Q: The target is a TfoX N-terminal domain-containing protein from Rhodospirillales: MAVSKDYLDWLCERLEPLGPITPRRMFSGAGLFIDGAMFGIVLNDTLYWKSDALTAAQFDAADCAPFSYQKKTGTTIVAALRKCPDEAFDEDDLLLDWARLGLEAGRRAALKKAARKARTKKPSAKASRAKKVKTKP

The starting design is an 88-residue minibinder: SKSGLTEEEAEAIIFRLLDEIAEAFAKVYVAADPDDMKEKLREYMKKMKAYIDFLEENGLTEKYPSYRIMLNMYRKYQAEQAAEEAAQ

Predicted complex (target, then binder):
Amino acid sequence: MAVSKDYLDWLCERLEPLGPITPRRMFSGAGLFIDGAMFGIVLNDTLYWKSDALTAAQFDAADCAPFSYQKKTGTTIVAALRKCPDEAFDEDDLLLDWARLGLEAGRRAALKKAARKARTKKPSAKASRAKKVKTKP
Amino acid sequence: SKSGLTEEEAEAIIFRLLDEIAEAFAKVYVAADPDDMKEKLREYMKKMKAYIDFLEENGLTEKYPSYRIMLNMYRKYQAEQAAEEAAQ
Repeated sequence: MAVSKDYLDWLCERLEPLGPITPRRMFSGAGLFIDGAMFGIVLNDTLYWKSDALTAAQFDAADCAPFSYQKKTGTTIVAALRKCPDEAFDEDDLLLDWARLGLEAGRRAALKKAARKARTKKPSAKASRAKKVKTKP
Repeated sequence: SKSGLTEEEAEAIIFRLLDEIAEAFAKVYVAADPDDMKEKLREYMKKMKAYIDFLEENGLTEKYPSYRIMLNMYRKYQAEQAAEEAAQ
């Protein structure tokens, strides 16, 4: 079932203090982006936050289930996505606290990918611009 | 079947292809940025195409209702890609 535009508009309004959010609808879900970093998704009527090793303990402490899907061999866990706890929707500040954890993880993922991309760029571009000896990390 | 596969052999391949689709789908939603998401979406559609092709080659399109759904999704994706290129 596709996520409704009204739900996304409502959610993005409540999350506005984080910064300018760009929702991207695709198939049965939507991704939430700030400055090109994905920090959350809505999938199967459920809001999930991005997570990584640095935020996992906080999500674990609140029993935020990871996204999972079925394979023939059993359930596969996607630890990078953690369900938003139901009580977070009771207050805007609480919702924002959880969303900020997602944004921290999302920004780290985007920076990690950008750093890998910069390392694998062609040496010929570096050679043709010899005056630029070092690139930013 | 037309490929000489037993019904059991064809079913095993289908489950593997569906697992691969599910894996590729999950990766779209853990993409780091919009370019990464585009790449993951391309991979998801490749896996979907493999499933579509397998069902067509083996005369199984009526047995698996997901065929029509995935074919429609794949065609919509192709039309969107063609429209993006034409707008250059």

Where do they meet?

A: The binder's first helix runs past target Y69, K71 and K72 toward a hydrophobic patch around M26, I41 and L43. The following loop meets target M38 and K50, and the other helices reach target F27, F33 and K113. All structures and effects described here come from computation, not experiment.

Q: The first trial is A22V/M37I. Binder A22 touches target Y69, and binder M37 lies against target M26, F33 and M38. What happens?

A: The variant is predicted to bind more weakly, with no reliable pose. Both new residues are beta-branched, which helices tend to disfavor, but either could be responsible.

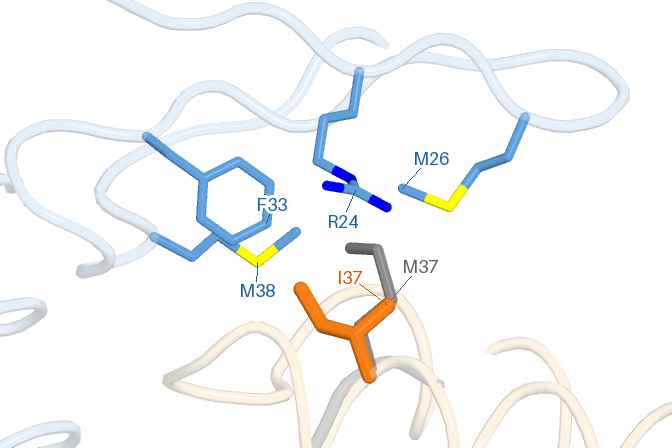
M37I near target R24, M26, F33 and M38, with the variant laid onto the earlier pose, the old side chain gray, the new one orange and target residues blue. Here and below, any dashes link polar atoms that lie close in one sampled model; the text counts only contacts that most of the models share.

Q: What about E23K/D36E? Binder E23 forms a salt bridge with target K71, and binder D36 touches target K113.

A: A weaker binder is expected, and its placement is uncertain. Putting a lysine opposite target K71 plausibly turns attraction into repulsion, though D36E may contribute.

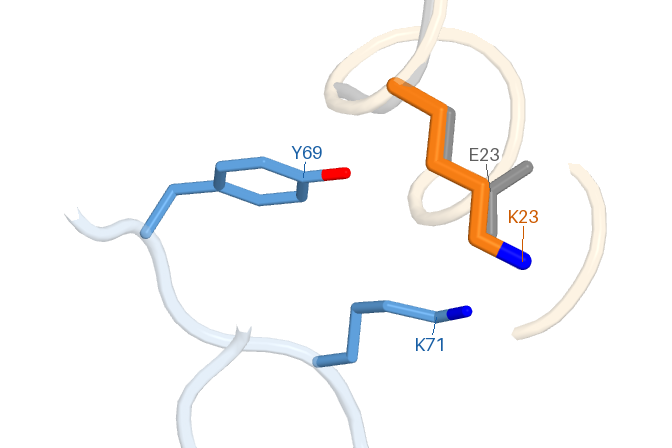
E23K near target Y69 and K71, with the variant laid onto the earlier pose.

Q: In Y29H/M37Y, M37 changes along with binder Y29, which contacts target M26, G29 and I41 and hydrogen-bonds to the M26 backbone. The result?

A: Binding is predicted to be weaker, without a trustworthy pose. Histidine offers less hydrophobic surface, and tyrosine may be too rigid to replace methionine.

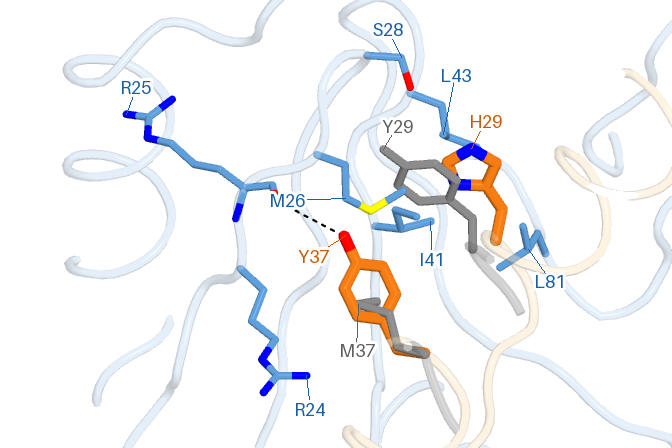
Y29H/M37Y with target residues including R24, M26, I41 and L43.

Q: F15N replaces a first-helix phenylalanine that rests against target K72. How does it fare?

A: It is predicted to bind more tightly and becomes the parent sequence. N15 still touches target K72, so the contacts do not explain the gain. A small polar residue may suit this charged neighborhood better.

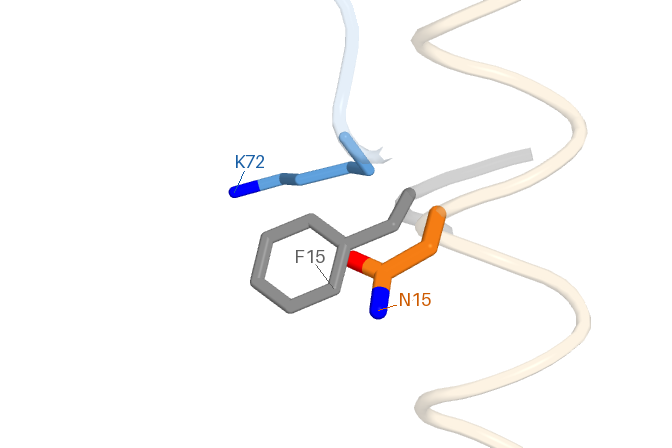
F15N beside target K72.

Q: And E20D/Y29H? Binder E20 has no consistent target contact, while Y29 now touches target M26, G29, I41 and L43.

A: This is expected to be a much weaker binder, with no dependable pose. Y29H is the likelier cause because it alters the interface, although aspartate could also weaken the helix.

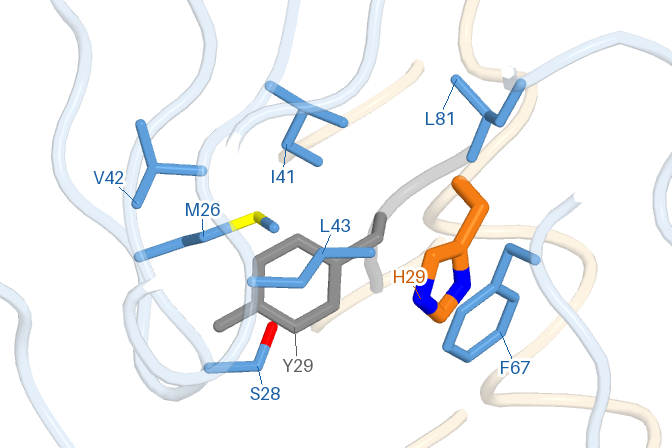
Y29H with target residues including M26, I41, L43 and F67.

Q: Binder D19 touches target K71 and K72 and hydrogen-bonds to the K72 backbone. What does D19N do?

A: It is predicted to bind far more weakly, and its position is unresolved. Asparagine keeps the size but loses the charge and swaps an acceptor oxygen for a donor group, which probably suits this lysine-rich loop poorly.

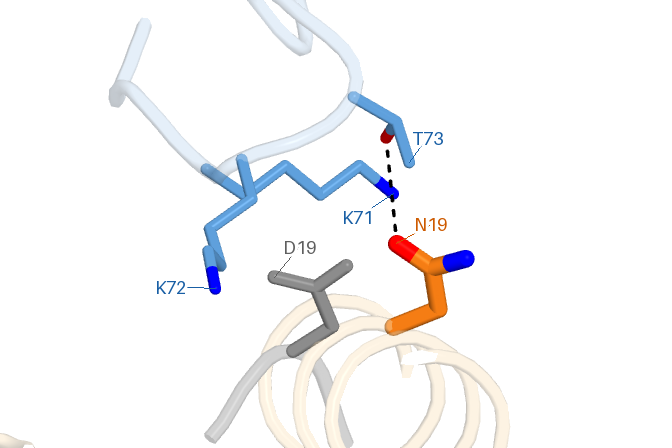
D19N near target K71, K72 and T73.

Q: A22L/Y29H enlarges the residue against target Y69 and replaces the tyrosine on the hydrophobic patch. What follows?

A: A much weaker binder is expected, again without a credible pose. Every variant with Y29H has lost ground so far, so this says little about leucine itself.

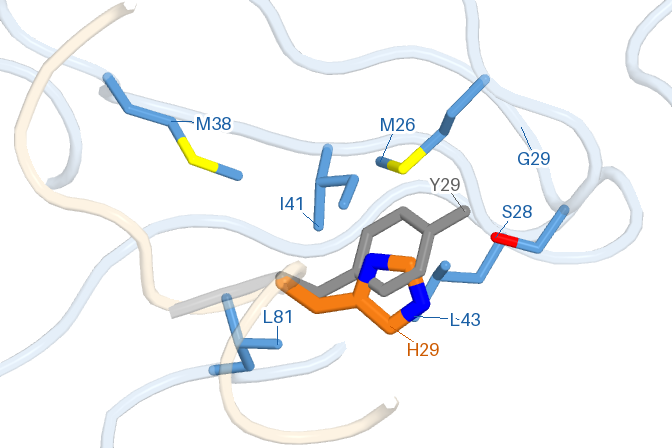
Y29H with target residues including M26, G29, I41 and L43.

Q: What of P34M/M37G? Binder P34 meets target F33 and G36, and binder M37 now touches target R24, M26 and F33.

A: The pair is predicted to bind more weakly and cannot be placed reliably. Glycine removes a contacting side chain, and losing proline may loosen the start of the second helix.

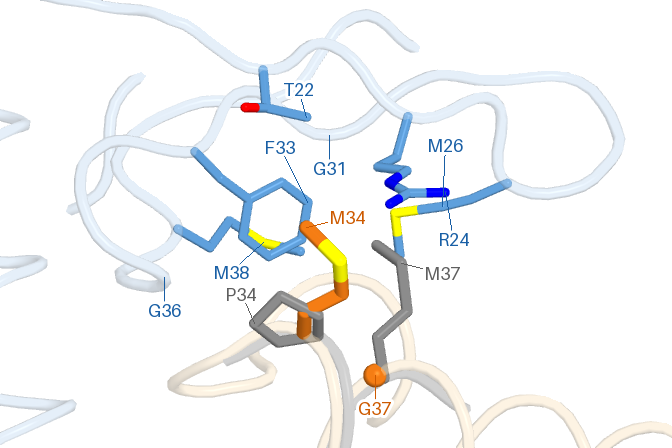
P34M/M37G with target residues including R24, M26, F33 and G36.

Q: Binder D33, in the loop, only grazes target F33, G36 and K113. How does D33T compare?

A: It is expected to be a stronger binder and is carried forward. T33 settles against target A110, probably because threonine's methyl group suits that small nonpolar surface.

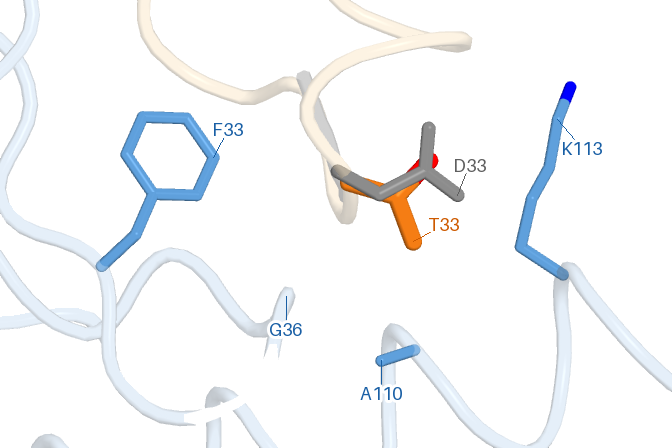
D33T near target F33, G36, A110 and K113.

Q: Now Y29H comes alone. The tyrosine contacts target M26, G29, I41 and L43, with hydrogen bonds to the M26 and G29 backbone. What is the effect?

A: It is predicted to bind more weakly. H29 still touches target M26, I41 and L43, and hydrogen-bonds to target S28, but the backbone bonds are gone. The shorter, more polar ring seems a poorer fit, consistent with the earlier pairs.

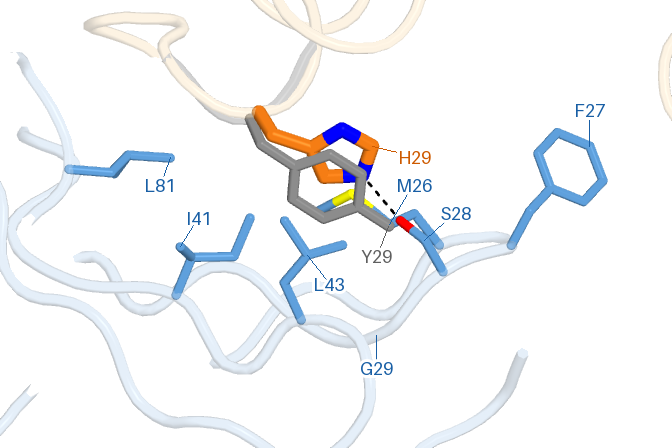
Y29H with target residues including M26, S28, G29, I41 and L43.

Q: E23D/K76Q shortens the acid paired with target K71 and changes a third-helix lysine that has no regular contact. The outcome?

A: Tighter binding is predicted, making this the parent sequence. D23 keeps the salt bridge and adds a hydrogen bond to target Y69, while Q76 reaches target F27. Either addition could account for the gain.

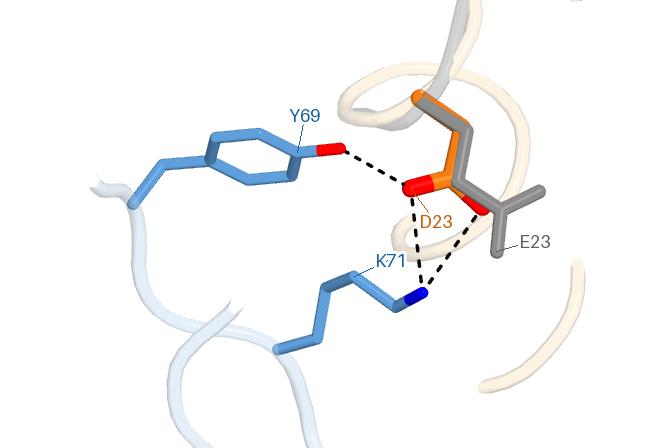
E23D near target Y69 and K71.

Q: In A22L/F25R, binder A22 touches target Y69 and K71, and binder F25 leans on target L43. What happens?

A: The variant is expected to be a stronger binder, and both mutations stay. L22 has the same partners and may fill the space better, while R25 makes no lasting contact. Binder Y29 gains target F67 but loses target G29, including that hydrogen bond. The two mutations' contributions cannot be separated.

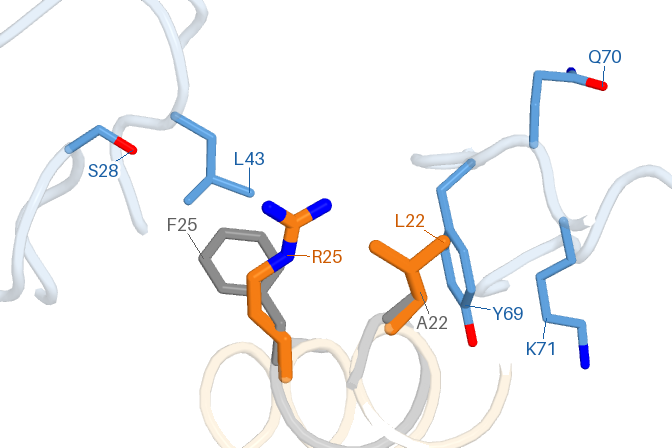
A22L/F25R with target residues including L43, Y69 and K71.

Q: Binder D35 forms a salt bridge with target K117. What about D35N?

A: Predicted binding is essentially unchanged, so the parent sequence stays. N35 has no steady partner, suggesting that the bridge adds little, as is common for exposed ion pairs.

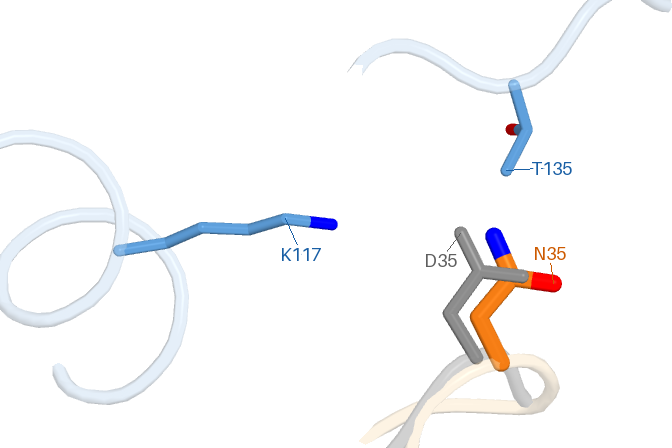
D35N with target K117 and T135.

Q: Next is D19T/A32K. Binder D19 now hydrogen-bonds to the backbone of target K72 and T73. Binder A32 pairs backbone to backbone with target M38 and touches target A109. How does it go?

A: It is predicted to bind much more weakly, with no convincing pose. Threonine may not replace aspartate's bonds, and lysine may crowd the alanine's spot while bringing positive charge near target K50.

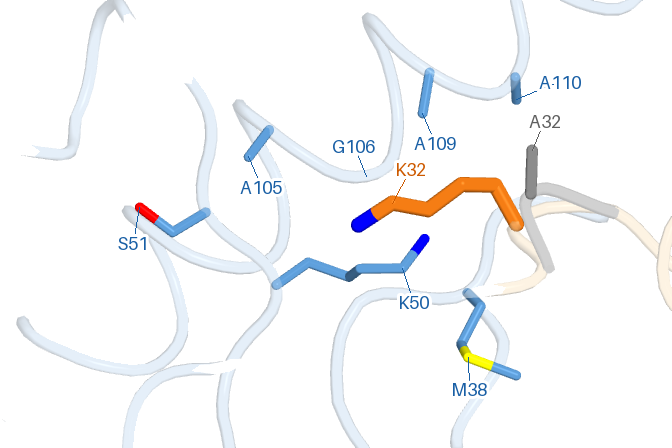
A32K near target residues including M38, K50 and A109, with the variant laid onto the earlier pose.

Q: D19S/V30I changes the same aspartate, plus a binder valine touching target L81. And this one?

A: It is expected to bind about as well and is not adopted. S19 hydrogen-bonds to target K71 instead, I30 touches target A80 as well as L81, and binder L22 and D23 lose packing against K71. Serine may be an adequate substitute, or isoleucine may offset a loss.

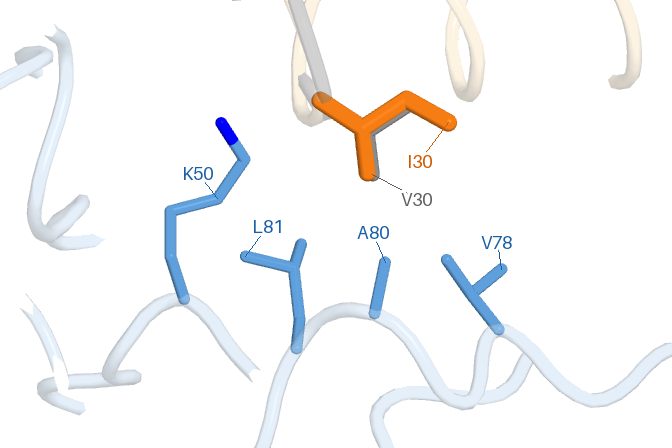
V30I near target K50, V78, A80 and L81.

Q: What about L22M/A31D? Binder L22 contacts target Y69 and K71, and the backbone of binder A31 hydrogen-bonds to target K50.

A: A far weaker binder is expected. M22 keeps only target Y69. The D31 backbone bonds to target K113, binder V30 takes over K50, and binder T33 moves from target A110 to K113. Binder A32 loses both target M38 and A109. This displaced loop points toward A31D, though neither mutation is isolated.

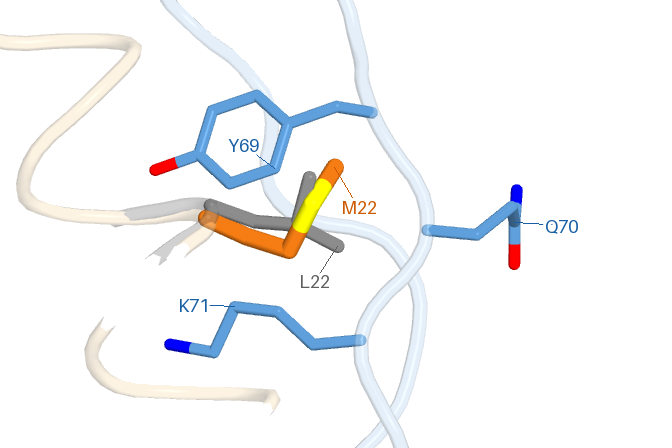
L22M near target Y69, Q70 and K71.

Q: D19N/A31V alters the residues bonded to the target's K72 loop and to its K50. What is predicted?

A: It is predicted to bind much more weakly. V31 keeps the K50 bond, and binder L41 gains target F27. However, N19 only touches target K71, with no backbone bonds, and binder L22 loses K71. D19N was damaging alone, so it may be explanation enough.

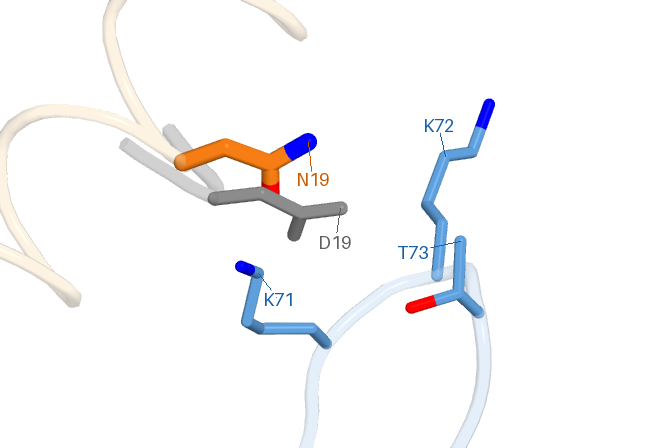
D19N beside target K71, K72 and T73.

Q: M37Q puts a polar side chain where methionine meets target R24, M26 and F33. Does it matter?

A: No real change in binding is predicted, and M37 stays. Q37 loses target M26, keeps F33 and hydrogen-bonds to R24, while the binder V30 backbone bonds to target K50. The new bonds may balance the lost packing.

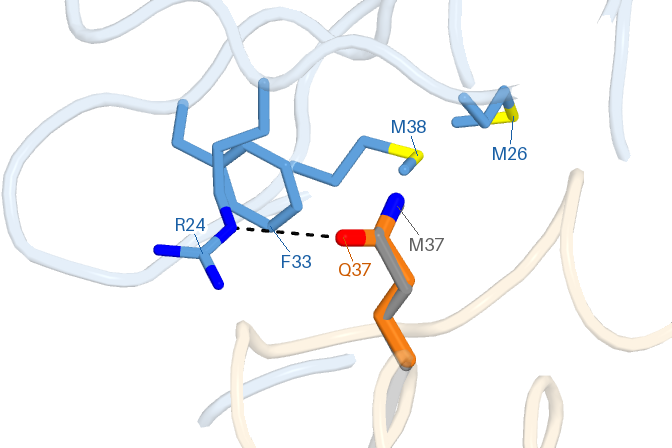
M37Q near target R24, M26, F33 and M38.

Q: In N15R/V28T, binder N15 touches target K72 and binder V28 touches target M26. The result?

A: It is expected to be a weaker binder. R15 puts positive charge next to target K72, and T28 only brushes target M26 and M38. Binder Y29 gains target S28, but D19 loses its K72 packing and T73 bond, and L22 loses K71. Repulsion and reduced hydrophobic contact are both plausible causes.

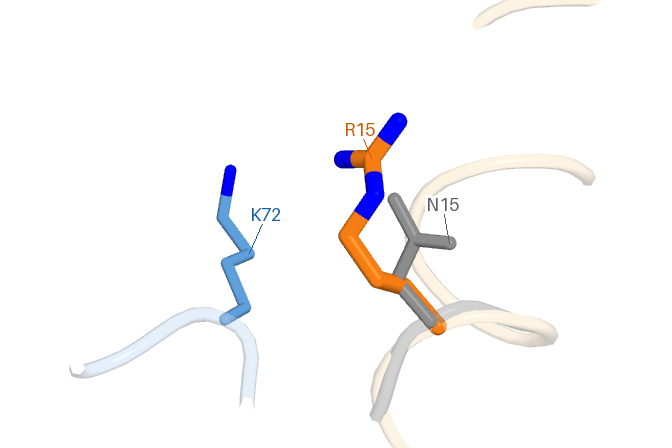
N15R beside target K72.

Q: Which design comes out best overall?

A: The one carrying F15N/A22L/E23D/F25R/D33T/K76Q: SKSGLTEEEAEAIINRLLDEILDARAKVYVAATPDDMKEKLREYMKKMKAYIDFLEENGLTEKYPSYRIMLNMYRQYQAEQAAEEAAQ

It is predicted to bind far more tightly than the start, with a confidently modelled interface.

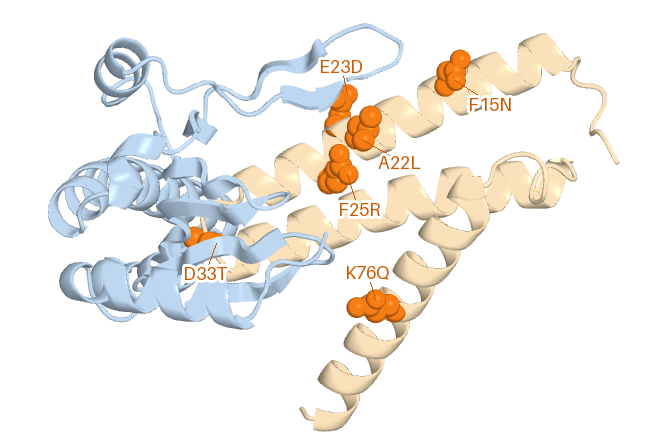
The final complex, with the target pale blue, the binder pale orange and side chains that differ from the start as orange spheres.

Q: What does this target want from a binder?

A: Facing target Y69, K71 and K72, the predictions favor aspartate at binder 19, an acid at 23 and a small neutral residue at 15. Leucine at 22 works alongside R25. On the hydrophobic patch they favor tyrosine at 29, flanked by nonpolar residues at 28 and 30.

In the loop they favor alanines at 31 and 32, whose backbones bond to target K50 and M38, and threonine at 33 against target A110. Position 37 takes a long, flexible side chain, methionine or glutamine, and the charge at 35 looks dispensable. Binder M45, M73 and Q76 cover target F27, though none is tested alone.

The predictions argue most clearly against asparagine at 19 and histidine at 29. On evidence from paired mutations only, they also discourage positive residues at 15, 23 and 32, and aspartate at 31.